# Design review: a nanobody against a bacterial FHA domain-containing protein

The target is a bacterial FHA domain-containing protein, possibly just one domain of it.

Target sequence: MEIIAYVRSVNGVEIEVAAERWAHVVEAHDYMSGNLDMVLETVAEPDFVARGRRGELLAVRLFEKTNISRKHCVVVYREEEKRGFVITAFMTSRADKIRRRGIVWERKN

Starting nanobody: QVQLQESGGGLVQAGGSLRLSCKASGIILSKYQTTWYRQAPGKERELVALISVGGNTRTVDSVKGRFTISRDNVQNTVYLEMNNLKPEDTAVYYCNAAGPYSRVEYWGQGTQVTVSS

The site spans the target's strands and turn from Tyr6 to Glu16, a helix and adjoining loop from Leu40 to Pro46, and nearby residues including Trp105 and Arg107. Numbering is sequential along each chain and follows no antibody scheme. All structures and effects on binding are computed, so they are plausible estimates rather than measurements.

## Trial 1: S52T

Ser52, in the binder's CDR2, hydrogen-bonds to target Glu45. Adding S52T should make binding tighter, and the edit is carried forward.

Thr52 keeps the bond and also packs against Glu45, probably helped by its extra methyl group. Elsewhere, binder Leu50 settles against target Val10 and Asn11, while binder Ser102 loses its backbone hydrogen bond to target Arg8.

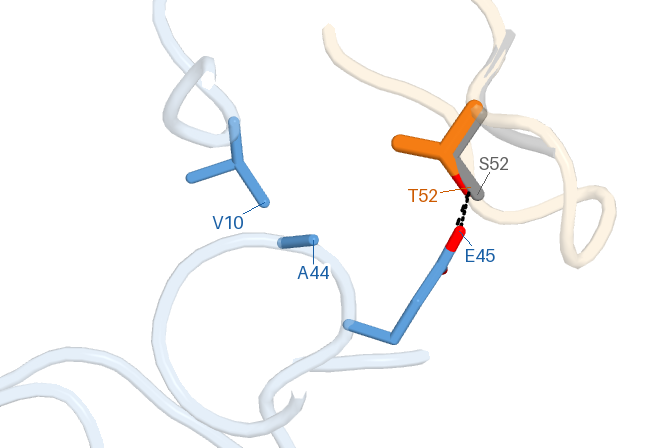
S52T beside target Val10, Ala44 and Glu45, with the old side chain gray, the new one orange and target residues blue. Each close-up shows one of several predicted models, with close polar atoms joined by dashes; the text counts only contacts that most of the models share.

## Trial 2: R103K

Arg103, in CDR3, lies against target Tyr6 and Glu14 and forms salt bridges with Glu14 and Glu16, close to the target's like-charged Arg83. The modeled complex suggests that R103K leaves binding about the same, so Arg103 stays.

Lysine keeps the packing but loses both the salt bridges and the approach to Arg83. Lost attraction and relieved repulsion may cancel.

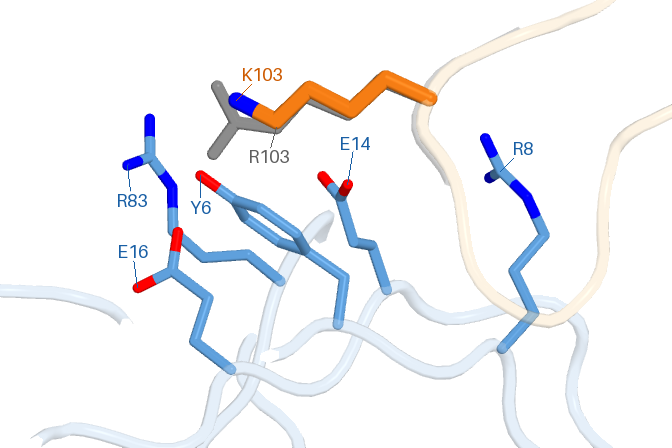
R103K with target Tyr6, Arg8, Glu14, Glu16 and Arg83.

## Trial 3: V104P

Val104, in CDR3, only grazes target Arg8. The binder with V104P should bind less avidly than the running best, and the edit is dropped.

Proline makes no lasting target contact, so contacts do not explain the loss. Its ring may constrain the loop unfavorably.

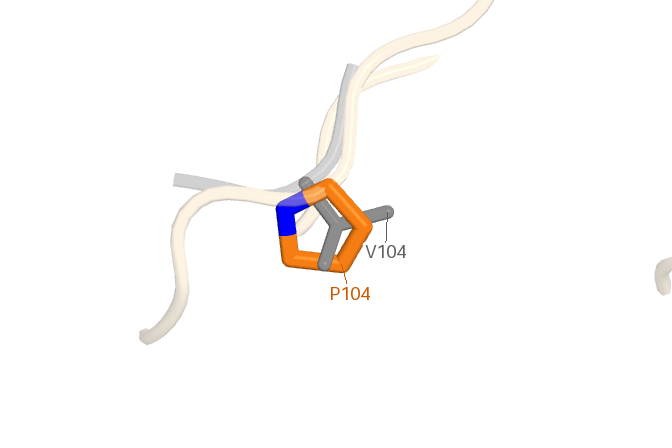
V104P, with no target residue close enough to draw.

## Trial 4: G99L

Gly99, in CDR3, hydrogen-bonds through its backbone to target Arg8. Predicted binding with G99L is probably indistinguishable from the running best, which stands.

Leucine loses that bond and merely brushes Arg8, suggesting that the position has room for a side chain and the bond is dispensable.

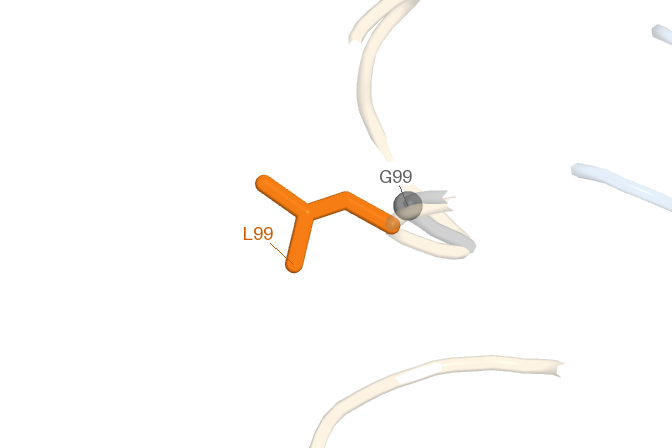
G99L, with no target residue within drawing range.

## Trial 5: R58E

Arg58, in CDR2, hydrogen-bonds to target Asn11 and rests against Asn11 and Trp105. With R58E, predicted binding deteriorates sharply, and the edit is rejected.

The variant cannot be placed reliably on the target. A negative charge may suit this patch poorly.

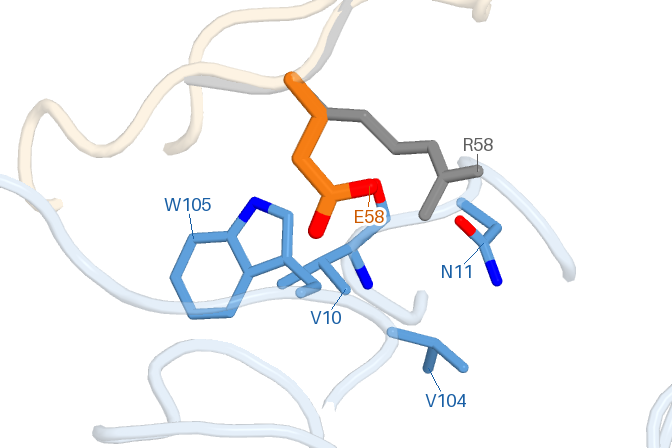
R58E laid onto the earlier design's pose, with target Val10, Asn11, Val104 and Trp105.

## Trial 6: R58D

R58D puts a shorter acid in place of binder Arg58, beside target Asn11 and Trp105. Adding it should make binding much weaker, so the running best is unchanged.

Again no dependable pose emerges. The shared result of both acids points to charge more than length.

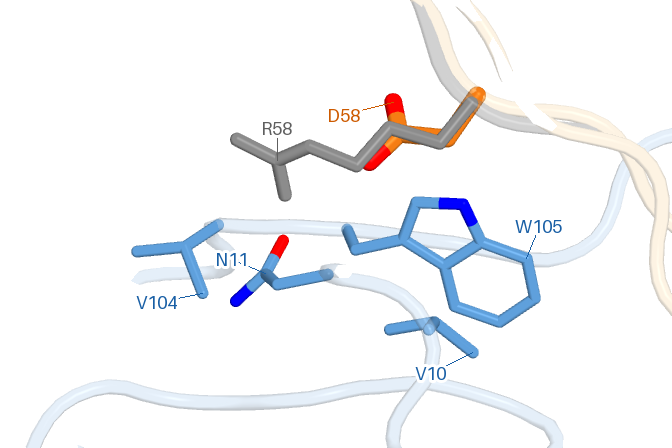
R58D laid onto the earlier design's pose, with target Val10, Asn11, Val104 and Trp105.

## Trial 7: Q33T

Gln33, in CDR1, hydrogen-bonds to the backbone of target Ser9. Modeling suggests that Q33T greatly loosens binding, and Gln33 stays.

The variant's placement is uncertain. Threonine is polar but probably too short to reach the same backbone.

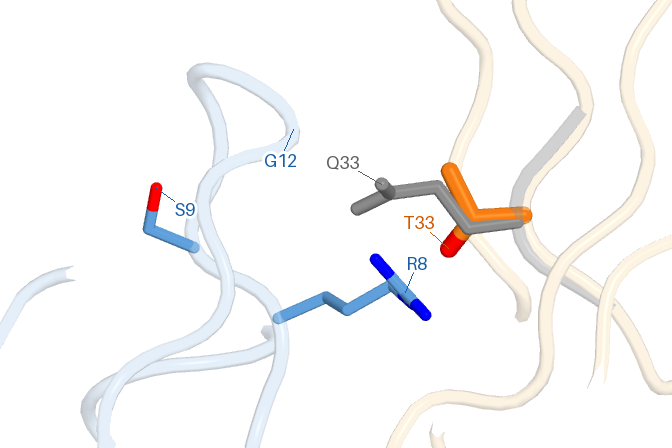
Q33T overlaid on the earlier design's pose, with target Arg8, Ser9 and Gly12.

## Trial 8: V53P + G99E

Val53 in CDR2 and Gly99 in CDR3 make backbone hydrogen bonds to target Glu45 and Arg8, respectively. The binder with V53P + G99E should bind more avidly than the running best, and both edits join S52T.

Pro53, which has no backbone NH, loses its bond and only skims Glu45. Glu99 keeps the backbone bond to Arg8 without forming a salt bridge. Proline might stiffen CDR2, or glutamate might attract Arg8 from a distance, but the contacts do not explain the gain and neither edit is tested alone.

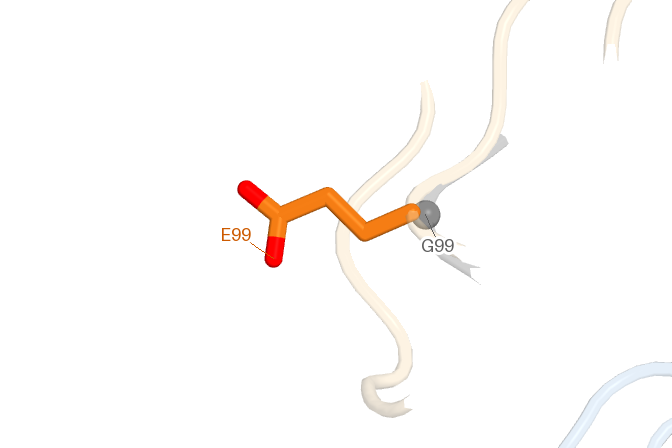
The G99E edit, with no target residue near enough to draw.

## Trial 9: N56W + A98E

Asn56, in CDR2, hydrogen-bonds to target Glu45 and lies against Trp105 and Arg107, while Ala98, in CDR3, touches target Arg8. N56W + A98E is flagged as far looser in predicted binding, and neither edit is kept.

There is no trustworthy pose to inspect. Either larger side chain could crowd the interface, and their effects cannot be separated.

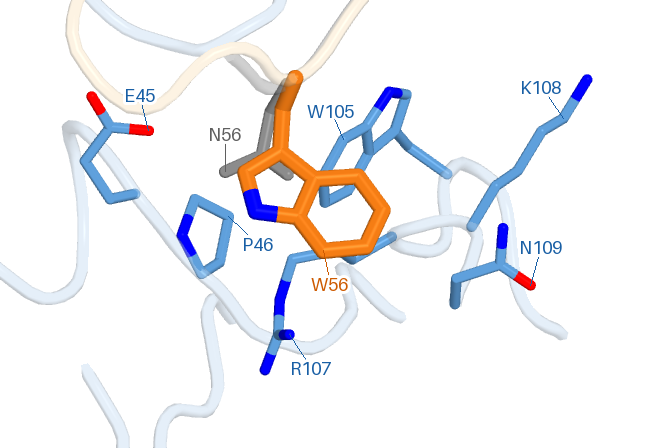
N56W laid onto the earlier design's pose, with target residues including Glu45, Pro46, Trp105 and Arg107.

## Trial 10: R58N

R58N substitutes a neutral amide for binder Arg58, which contacts target Asn11 and Trp105. Predicted binding improves over the running best, and the edit is carried forward.

Asn58 gives up packing against Asn11 but keeps the hydrogen bond to it and the Trp105 contact. It also bonds to the backbone of target Val10. Since similarly sized aspartate fares badly, the amide's neutrality and ability to donate hydrogen bonds probably matter.

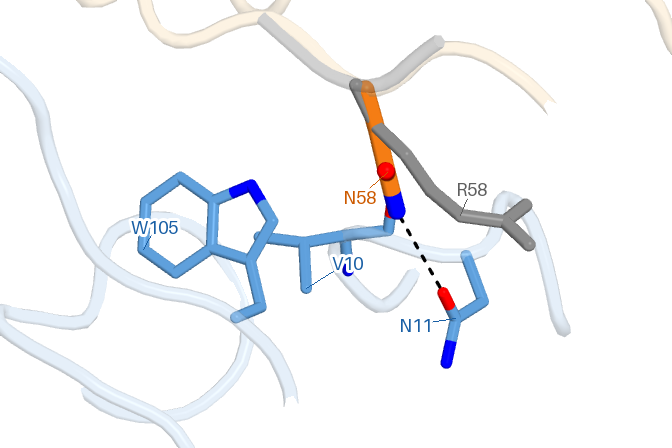
R58N with target Val10, Asn11 and Trp105.

## Trial 11: Y101G

Tyr101, in CDR3, covers target Val7, Leu40 and Ala44. Adding Y101G should make binding much weaker, so Tyr101 stays.

Glycine only grazes target Tyr6, and binder Glu99 and Pro100 lose their backbone bonds to target Arg8. The ring likely both buries a hydrophobic patch and steadies the loop.

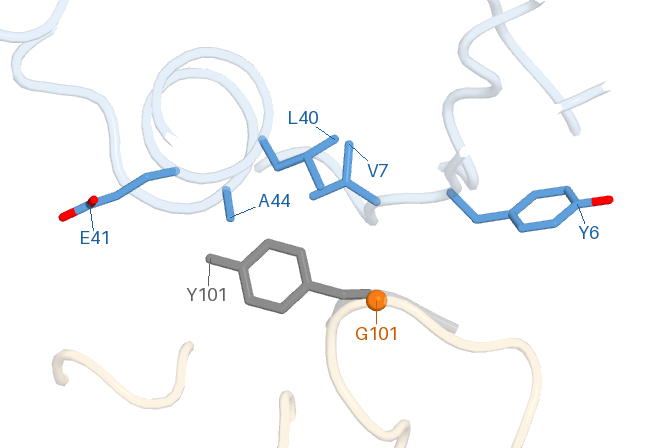
Y101G with target Tyr6, Val7, Leu40, Glu41 and Ala44.

## Trial 12: Q33A

In the running best, binder Gln33 leans on target Arg8 as well as bonding to the Ser9 backbone. The modeled complex suggests that Q33A loosens binding, and it is dropped.

Alanine hardly reaches Arg8. Binder Leu50 also leaves target Val10 and Asn11, and binder Glu99 loses its bond to Arg8, so glutamine appears to help seat the surrounding interface.

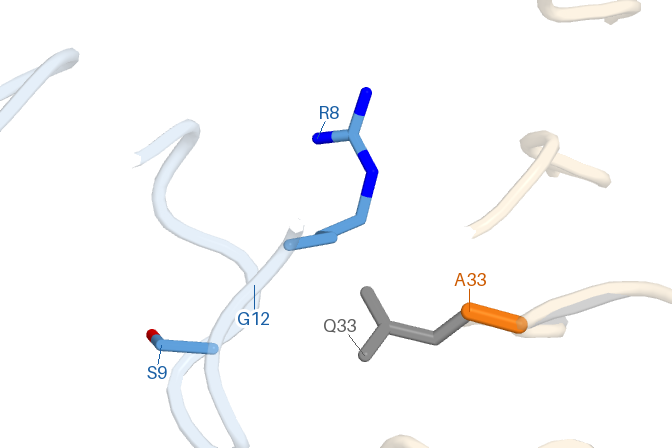
Q33A with target Arg8, Ser9 and Gly12.

## Trial 13: T52R

Binder Thr52 hydrogen-bonds to target Glu45 and packs against it. The binder with T52R should bind far less avidly than the running best, so Thr52 remains.

Arginine forms a salt bridge with Glu45 and contacts target Val10. However, binder Gln33 loses its bond to target Ser9, binder Leu50 its contact with Val10, and binder Asn56 its bond to Glu45. The added bulk probably costs more than the charge pair returns.

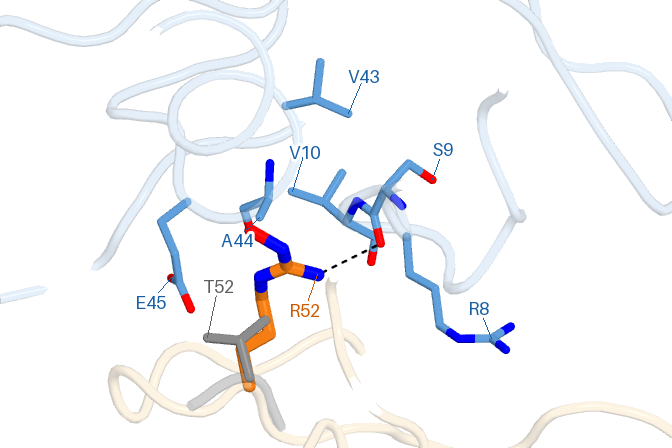
T52R with target Arg8, Ser9, Val10, Val43, Ala44 and Glu45.

## Trial 14: L50M

Leu50, in CDR2, sits against target Val10 and Asn11. L50M is expected to give looser binding than the running best and is set aside.

Methionine retains only the Val10 contact, and binder Gln33 stops packing against target Arg8. Branched leucine may fit this turn better than a flexible, linear chain.

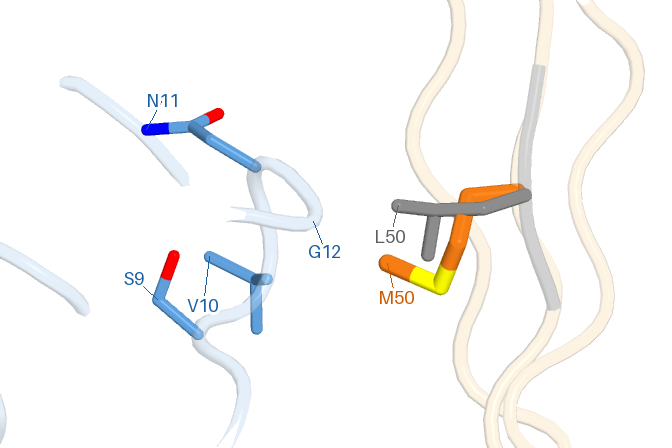
L50M with target Ser9, Val10, Asn11 and Gly12.

## Trial 15: N58S

Binder Asn58 bonds to target Asn11 and the Val10 backbone while touching Trp105. With N58S, computed binding deteriorates severely, so Asn58 stays.

The binder shifts, and Ser58 instead contacts target Ile4 and bonds to its backbone. Serine is probably too small to span Asn11 and Trp105 as asparagine and arginine do.

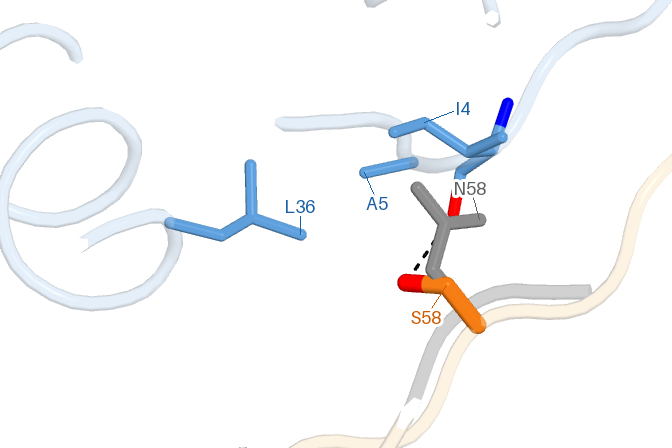
N58S with the old binder laid onto the new pose, beside target Ile4, Ala5 and Leu36.

## Trial 16: Y101S

Y101S keeps a hydroxyl but removes the binder's ring from target Val7, Leu40 and Ala44. The edit should make binding weaker and is not adopted.

Serine makes only glancing contact with target Tyr6, Val7 and Leu40, and binder Glu99 loses its bond to target Arg8. The penalty is milder than with glycine, perhaps because serine leaves the loop less flexible.

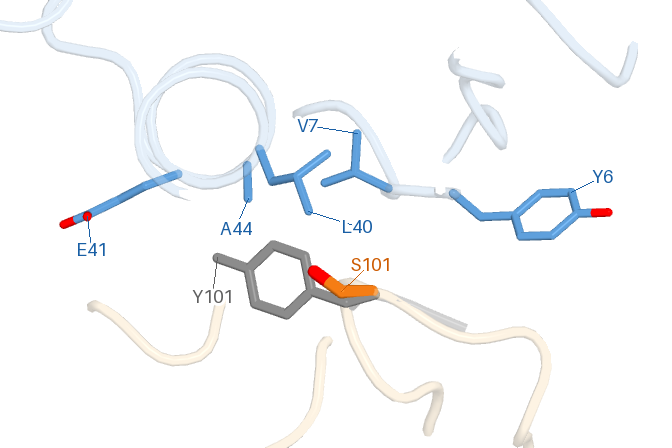
Y101S with target Tyr6, Val7, Leu40, Glu41 and Ala44.

## Trial 17: Y101I + R103S

Binder Tyr101 covers target Val7, Leu40 and Ala44, while binder Arg103 touches target Tyr6 and pairs with Glu14 and Glu16. The modeled complex suggests that Y101I + R103S greatly loosens binding, and both edits are discarded.

Ile101 packs only against Leu40, and Ser103 barely reaches the target. Binder Gln33 and Glu99 also lose their hold on target Arg8. Reduced coverage is a likely cause, though each edit's share is unknown.

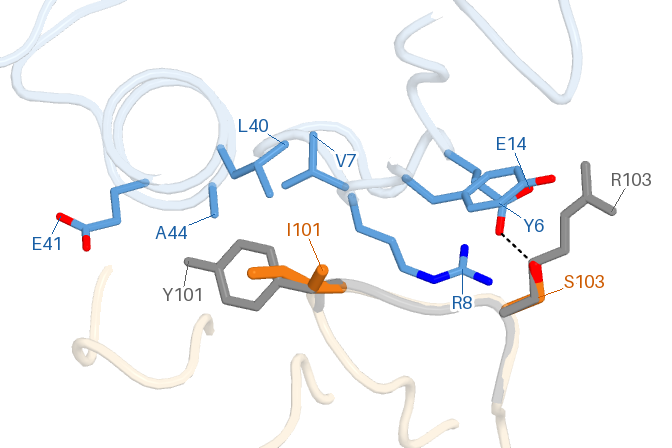
Y101I + R103S with target residues including Tyr6, Val7, Glu14, Leu40 and Ala44.

## Trial 18: E99Y + R103Q

Binder Glu99 bonds through its backbone to target Arg8, and binder Arg103 pairs with target Glu14 and Glu16 near Arg83. The binder with E99Y + R103Q should bind about as avidly as the running best, which is retained.

Tyr99 only brushes Arg8. Gln103 still packs against target Tyr6 and Glu14, and hydrogen-bonds to Glu14. As with lysine, reach may matter more than salt bridges, although the two edits could offset each other.

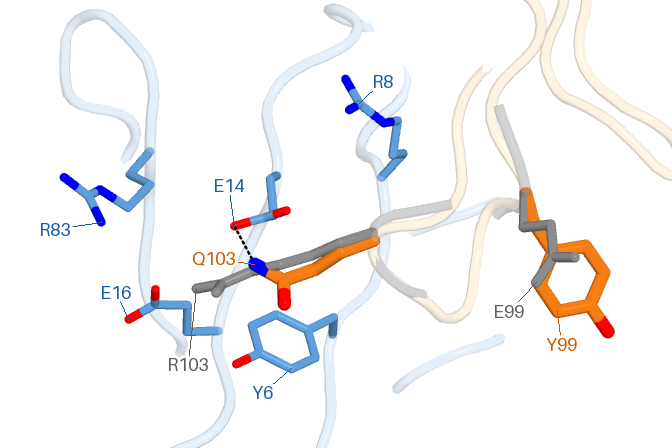
E99Y + R103Q with target Tyr6, Arg8, Glu14, Glu16 and Arg83.

## Trial 19: Q33D

Q33D puts a short acid where binder Gln33 meets target Arg8 and the Ser9 backbone. The prediction flags it as far looser than the running best, and Gln33 is kept.

No reliable pose is found. Like threonine and alanine, aspartate lacks glutamine's reach and amide, and nearby Arg8 apparently does not compensate.

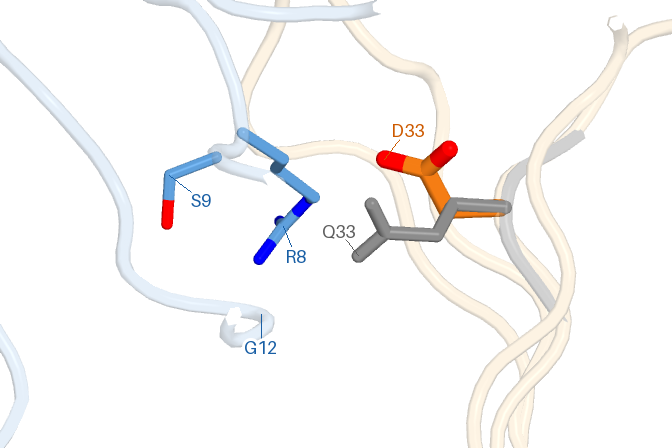
Q33D overlaid on the earlier design's pose, with target Arg8, Ser9 and Gly12.

## The best design: S52T + V53P + R58N + G99E

This design is predicted to bind far better than the starting nanobody, and its interface is modeled with confidence.

Final sequence: QVQLQESGGGLVQAGGSLRLSCKASGIILSKYQTTWYRQAPGKERELVALITPGGNTNTVDSVKGRFTISRDNVQNTVYLEMNNLKPEDTAVYYCNAAEPYSRVEYWGQGTQVTVSS

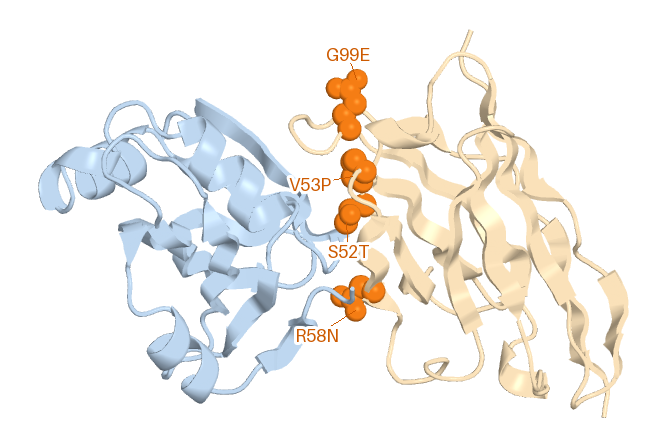
The whole final complex, with the target pale blue, the binder pale orange and side chains that differ from the start as orange spheres.

## What this target wants from a binder

The predictions favor neutral amides that reach the target's backbone: binder Gln33 at target Ser9, and binder Asn58 at target Val10, beside Asn11 and Trp105. They also favor a large aromatic, binder Tyr101, over target Val7, Leu40 and Ala44, with the adjoining CDR3 backbone bonded to target Arg8. In CDR2, branched Leu50 suits the target's turn, and compact, polar Thr52 suits target Glu45.

Binder position 99 appears permissive, and position 103 accepts long polar side chains that keep packing against target Tyr6 and Glu14. The binder's Pro53 and Glu99 are supported only as a pair.

On the binder, the predictions argue against shortening Gln33, acids or serine at 58, small residues at 101, methionine at 50, proline at 104, and the pairs N56W + A98E and Y101I + R103S. They also disfavor arginine at 52, where a new salt bridge comes at the expense of neighboring contacts.